The target is a Mop domain-containing protein from a Gemmatimonadota bacterium.

Target sequence: MTPENLFRVDLPAGDGVKTVRVGSIALVVMTDRTGPAVVAVPPTDIFVSREPLPSSARNVFKGRVTGMAIEHRGAGVHVRADMGGVELVAAVTAEAAQDLALNPGGAVVFSFKATAVQVF

Starting binder sequence: SIKELYEEVIRLFRKQFSKEQAGILKKALEKVLKKYSPSLKKVHLRVLLNILKRHPKIKADKALRIIENGDFGVSIN

All structures and binding effects described here are computed predictions, not measurements.

The first candidate carries V43F and R46I in the binder's third helix. V43 rests against the target's A97 and Q98, while R46 lies along target A101 and hydrogen-bonds to Q98, N103 and the backbone of A97 and L102. The variant's predicted grip on the target is far looser than the starting design's, so neither mutation is kept. The binder can no longer be placed reliably. Crowding by the phenylalanine and loss of the arginine's hydrogen bonds are both plausible causes.

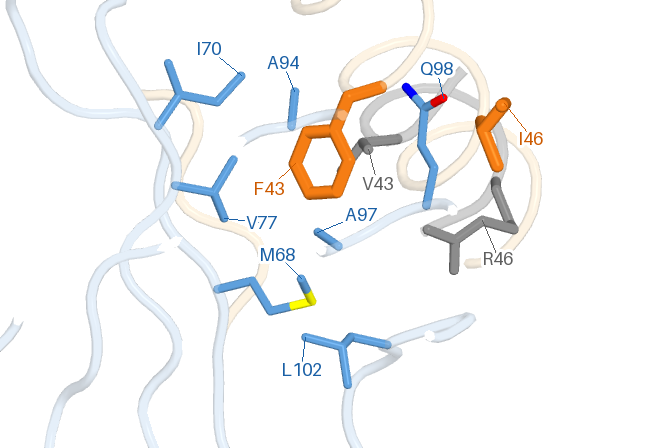
V43F and R46I near target I70, V77, A94, A97 and Q98, with old side chains in gray, new ones in orange and target residues in blue. The close-ups each come from a single predicted structure, whose polar contacts are dashed; the text counts only contacts that most of the models share.

The next candidate pairs L40A with R46Y. Binder L40, also in the third helix, sits against target I70 and A94, and R46 bonds to the target stretch from A97 to N103. The interface is predicted to bind worse, and the starting design stays. No dependable bound structure emerges. Alanine may leave target I70 poorly covered, and tyrosine is unlikely to reproduce the arginine's bonding.

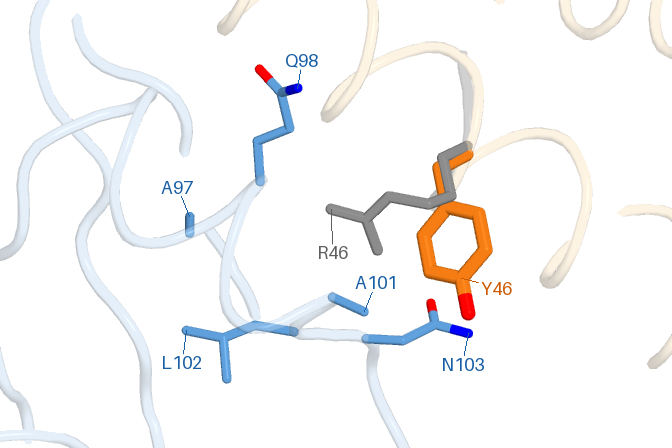
R46Y beside target A97, Q98, A101, L102 and N103.

L40N and G73A replace the leucine that meets target I70 and A94 and a glycine in the binder's strand that only grazes target T66, G67 and M68. This variant is expected to keep about the same affinity and is not adopted. Binder N40 still touches target A94 and hydrogen-bonds to the backbone of the target's E71 and G74, while A73 stays peripheral. The binder gains some packing elsewhere, but its F72 leaves target M68. The changes may cancel, and they suggest that position 40 can accept a polar group that finds backbone partners.

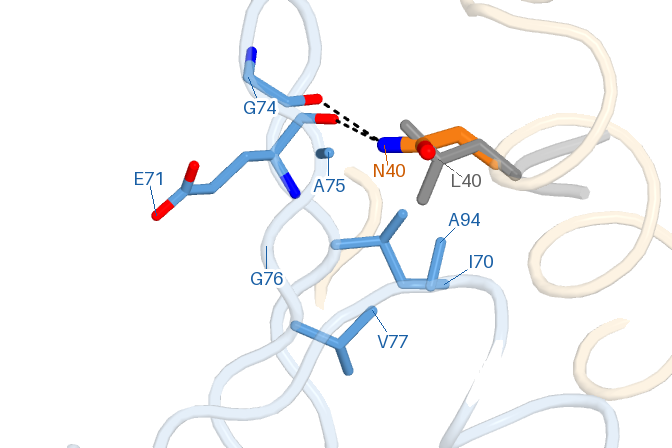
L40N among target I70, E71, G74 and A94.

R54L and G70H alter residues that engage the target's main chain. Binder R54 hydrogen-bonds to the backbone of target P104, and binder G70, in the loop before the strand, pairs backbone to backbone with target I70. The modelled grip is looser than before, and the pair is dropped. The variant's placement is uncertain, but leucine cannot make the arginine's bond, and histidine may resist a backbone shape that comes easily to glycine.

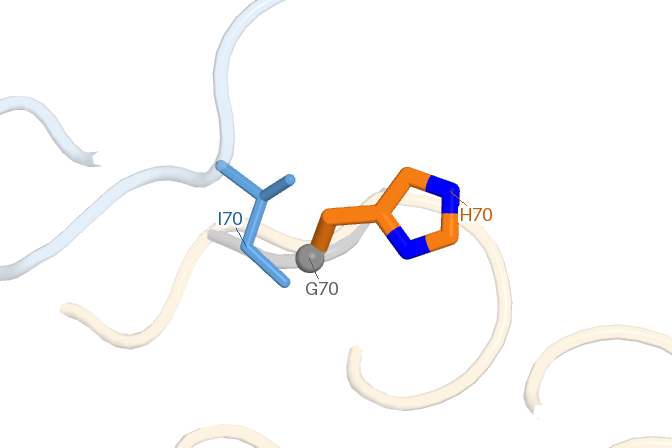
G70H next to target I70.

V47D and N50T sit a turn apart on the third helix, where V47 contacts target M68 and P104 and N50 leans on target N103. The computed interface binds far worse, so the starting design stands. There is no trustworthy complex to inspect. A likely cost is burying a charged aspartate against methionine and proline, although the threonine's share cannot be separated out.

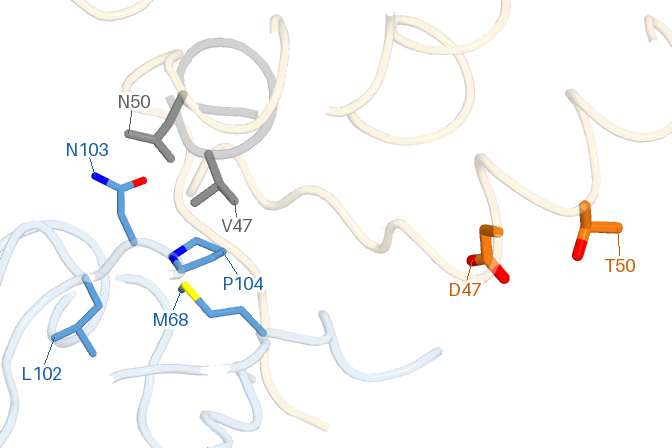
V47D and N50T laid onto the earlier design's pose, with target M68, L102, N103 and P104.

R46S comes next with D71E. R46 supplies the hydrogen bonds around target Q98 and N103, whereas binder D71, on the strand, only skims target M68 and A69. The variant is predicted to lose affinity and is set aside. S46 just reaches target N103, and the new glutamate remains as marginal as the aspartate. Binder V74 picks up target P104, while V43 loses target A97. The arginine's bonds seem to have been given up for too little in return.

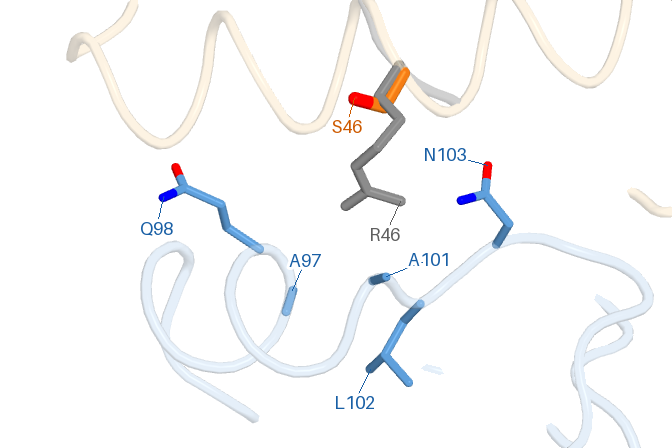
R46S with target A97, Q98, A101, L102 and N103.

Another candidate joins R46S to G73D, removing the same arginine bonds and changing the glycine that lies loosely over target T66 to M68. Its predicted grip is about as tight as before, and the starting design remains the best design so far. S46 only brushes target Q98, but D73 forms a salt bridge with target R80. Packing also shifts, with binder L40 reaching target A75 and F72 leaving target M68 and I70. The new charge pair may offset the lost hydrogen bonds.

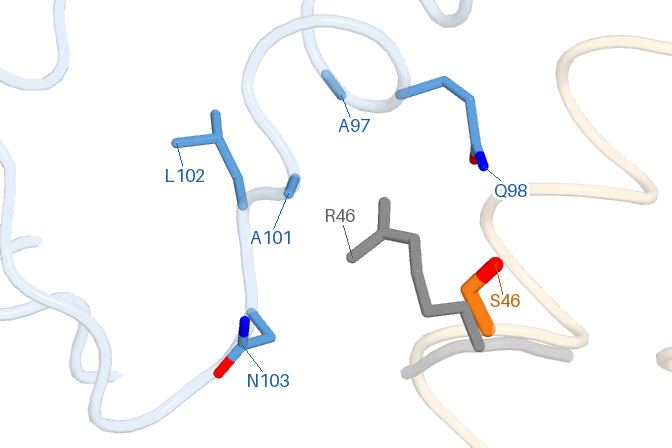
R46S facing target A97, Q98 and N103.

R54M and F72Y touch both helix and strand. R54 bonds to the backbone of target P104, and binder F72 pairs its backbone with target M68 while nestling against M68 and I70. The interface binds worse in the prediction, and neither mutation is retained. M54 finds no lasting partner, and Y72 keeps the backbone bond but loses the packing. Either loss could account for the decline.

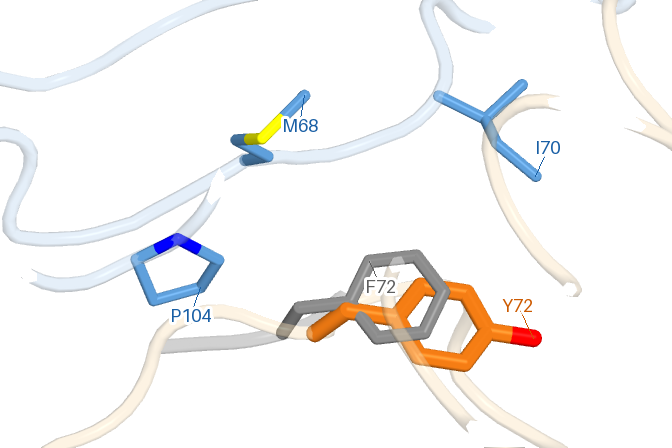
F72Y near target M68, I70 and P104.

L40I and F72E change hydrophobic binder residues that share target I70, with L40 also meeting target A94 and F72 meeting target M68. The variant suffers a large loss of predicted affinity and is discarded. Its binding mode is unresolved. A charged glutamate beside methionine and isoleucine looks the harsher change, though branching near the backbone at position 40 could also matter.

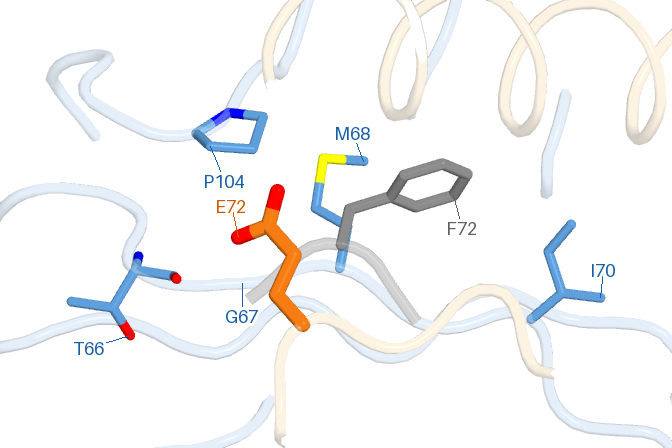
F72E alongside target T66, G67, M68, I70 and P104.

H44N and G73H replace a third-helix histidine that rests on target I70 and the glycine lightly touching target T66 to M68. The computed grip is much looser, and the starting design holds. The prediction settles on no clear arrangement. Asparagine may be a poor neighbour for the target's isoleucine, or a histidine ring at position 73 may disturb the pairing of the strands.

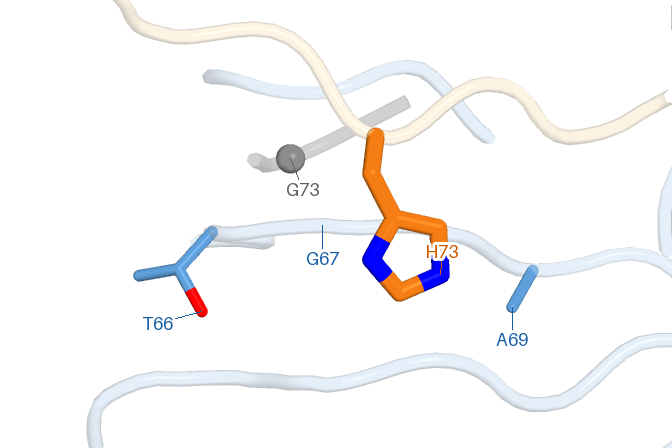
G73H laid onto the earlier design's pose, with target T66, G67 and A69.

K42R and R46K swap basic side chains on the third helix. K42 lies against target Q98, and R46 bonds to target Q98, N103 and nearby backbone. The interface is expected to bind far worse, so the swap is not kept. No reliable contacts can be read. Since the charge is unchanged, side-chain shape and bonding geometry probably matter more here than positive charge alone.

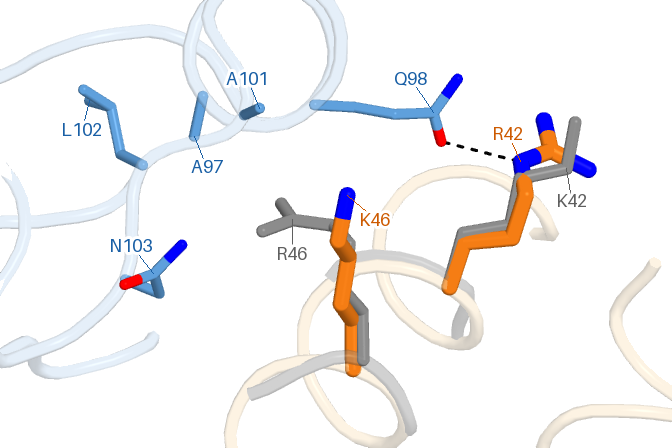
R46K and K42R beside target A97, Q98, A101, L102 and N103.

R46S and V47A shorten adjacent helix residues, the arginine bonded along target A97 to N103 and the valine against target M68 and P104. The variant gains a great deal of predicted affinity and becomes the best design so far. S46 hydrogen-bonds to target N103, as does the backbone of A47. Binder A47, N50 and I51 all contact target P104, and S39 gains a bond to target Q98, although F72 gives up its packing against target M68 and I70. The smaller side chains probably let the helix settle closer to the target's N103–P104 loop. R46S brings no gain with its earlier partners, which points to V47A or the combination, but V47A is not tested alone.

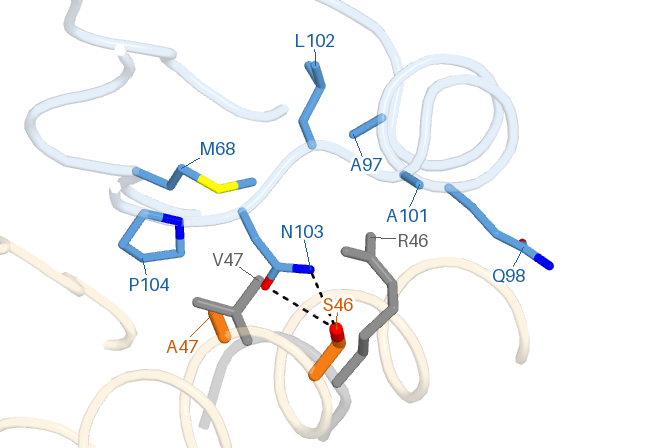
R46S and V47A with target M68, Q98, N103 and P104.

On this new base, S46L and F72V replace the serine bonded to target N103 and the phenylalanine whose backbone pairs with target M68. The modelled grip is far looser than that of the best design so far, which stays in place. The complex is too uncertain to interpret directly. Leucine cannot make the serine's hydrogen bond and may push the helix away, while valine may support the binder's strand less well than the aromatic ring.

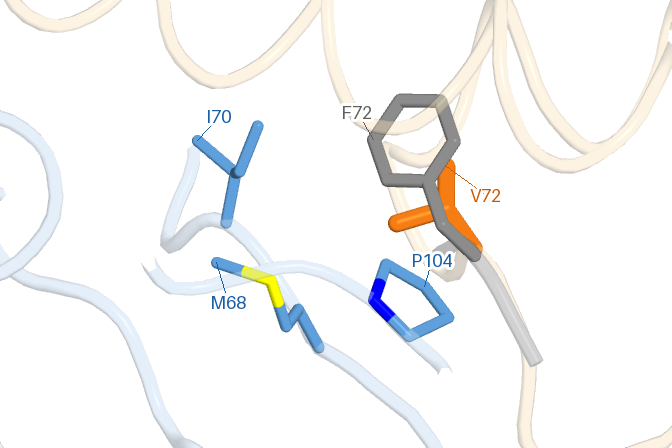
F72V near target M68, I70 and P104.

S39A is combined with G73P. Binder S39, early in the third helix, touches target A94 and E95 and bonds to Q98, while G73 makes only glancing contact with target T66, G67 and R80. The interface is predicted to bind better, and both mutations are carried forward. A39 keeps the packing without the hydrogen bond, and P73 is as peripheral as the glycine, so the contacts do not explain the gain. Alanine's preference for helices and proline's rigidity may help hold the binder in its bound shape.

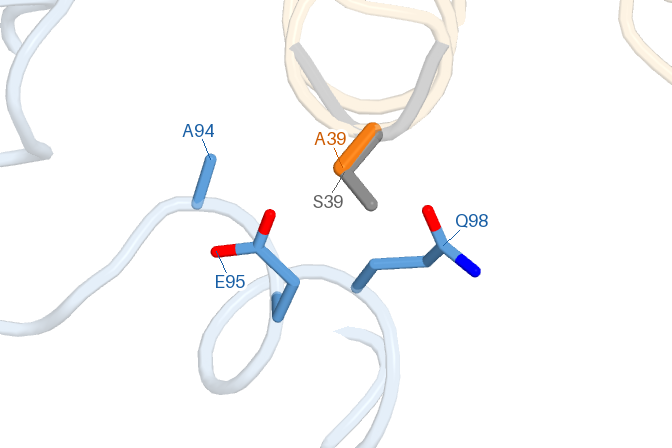
S39A against target A94, E95 and Q98.

The next candidate carries I51T and D71E. In the best design so far, binder I51 rests on target P104, and D71 now contacts target A69 and forms a salt bridge with target R80. The variant loses computed affinity and is not adopted. T51 scarcely reaches target P104, and A47 loses its packing there too. The glutamate keeps target A69 but not the salt bridge. Thinner cover of the proline and an acid too long for the charge pair are both reasonable explanations.

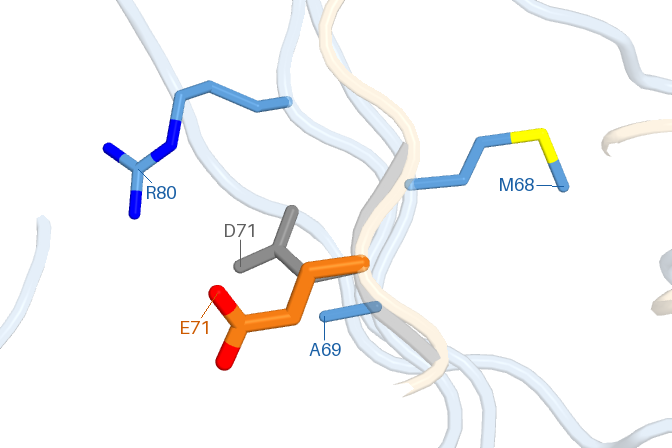
D71E with target M68, A69 and R80.

I51V and F72Q alter the isoleucine on target P104 and the strand residue paired with target M68. The predicted grip is much looser, and the best design so far is unchanged. The binder takes up no well-defined position. Valine may cover the proline less fully, but every candidate that replaces F72 fares worse, hinting that the ring matters even when it is not packed against the target. None of them tests that position alone.

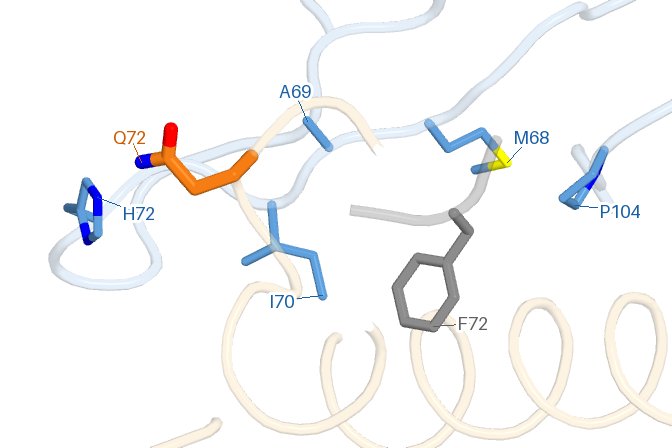
F72Q laid onto the earlier design's pose, with target M68, A69, I70, H72 and P104.

L40Q and H44A lie on one face of the third helix, where L40 contacts target I70, G74 and A94, and H44 contacts target I70. The modelled interface binds better, making this the best design so far. Q40 lies against target I70, A75 and A94 and hydrogen-bonds to the backbone of target G74 and G76. A44 still touches target I70, and binder V43 now reaches target I70 and V77. Glutamine appears to combine leucine-like packing with the backbone bonding seen for asparagine, and alanine may make room for a closer fit. The gain belongs to the pair.

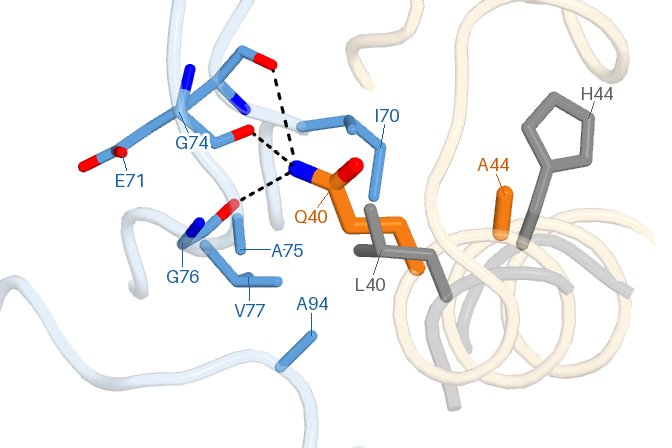
L40Q and H44A among target I70, G74, A75, G76, V77 and A94.

Q40F and S46P replace the glutamine bonded to the target's G74 and G76 and the serine bonded to its N103. The variant is predicted to lose much of its affinity, and both mutations are dropped. F40 contacts target I70, G76, V77 and A94 without hydrogen bonding, and P46 hardly meets target N103. Binder A39, V43 and A44 lose target A94, V77 and I70, respectively. The ring may wedge the helix away, and a proline within the helix may distort it.

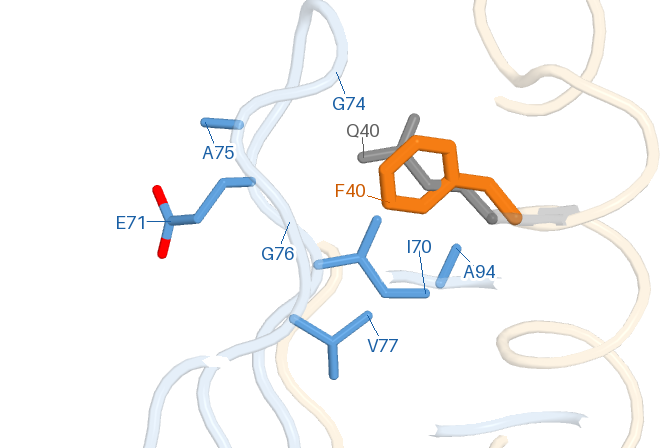
Q40F amid target I70, G74, G76, V77 and A94.

A39E and N50T change the alanine against target A94 and E95 and the asparagine against target N103 and P104. The expected grip is neither appreciably tighter nor looser, so the pair is not taken up. E39 keeps the alanine's contacts, and T50 trades packing for a hydrogen bond to target N103. Binder V43 loses target A97, and R54 loses its bond to target P104. The new bond may roughly balance those losses.

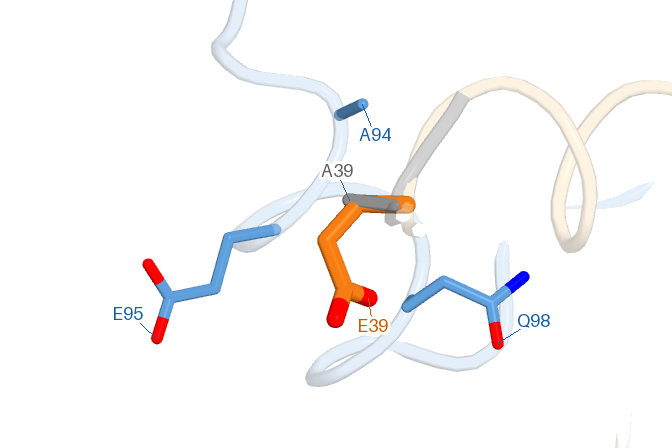
A39E beside target A94, E95 and Q98.

The best design overall carries S39A, L40Q, H44A, R46S, V47A and G73P. It is predicted to bind far better than the starting design, and its interface is modelled with confidence.

Final binder sequence: SIKELYEEVIRLFRKQFSKEQAGILKKALEKVLKKYSPAQKKVALSALLNILKRHPKIKADKALRIIENGDFPVSIN

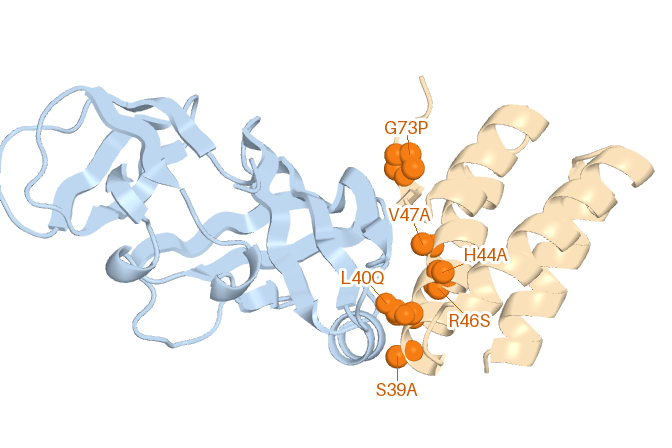
The whole final complex, with the target in pale blue, the binder in pale orange and the side chains that differ from the start as orange spheres.

The predictions favor a binder that lays a helix closely across the target's I70, A94 to Q98 and N103–P104 loop, with a strand alongside whose backbone bonds, from binder G70, F72 and V74, reach target I70, M68 and T66. Because mutations come in pairs, the preference at any single position is an inference. On the helix, the favored residues are small ones at 44, 46 and 47, with S46 and the backbone of A47 bonding to target N103. Position 40 suits a glutamine that both covers target I70 and bonds to the backbone of target G74 and G76. Binder V43 and I51 provide hydrophobic contact around target V77 and P104, and R54 reaches the backbone of that proline. Positions 39 and 50 seem more tolerant, with alanine and asparagine in the best design. On the strand, the predictions favor an aspartate at 71 to pair with target R80, phenylalanine at 72 and proline at 73.

They disfavor candidates that put aromatic bulk at binder positions 40 or 43, an acid at 47 or 72 beside the target's hydrophobic M68, or a large hydrophobic residue or proline at 46. Even conservative changes deserve caution, since the candidates that shorten I51, lengthen D71 or turn F72 into tyrosine are all predicted to bind less well.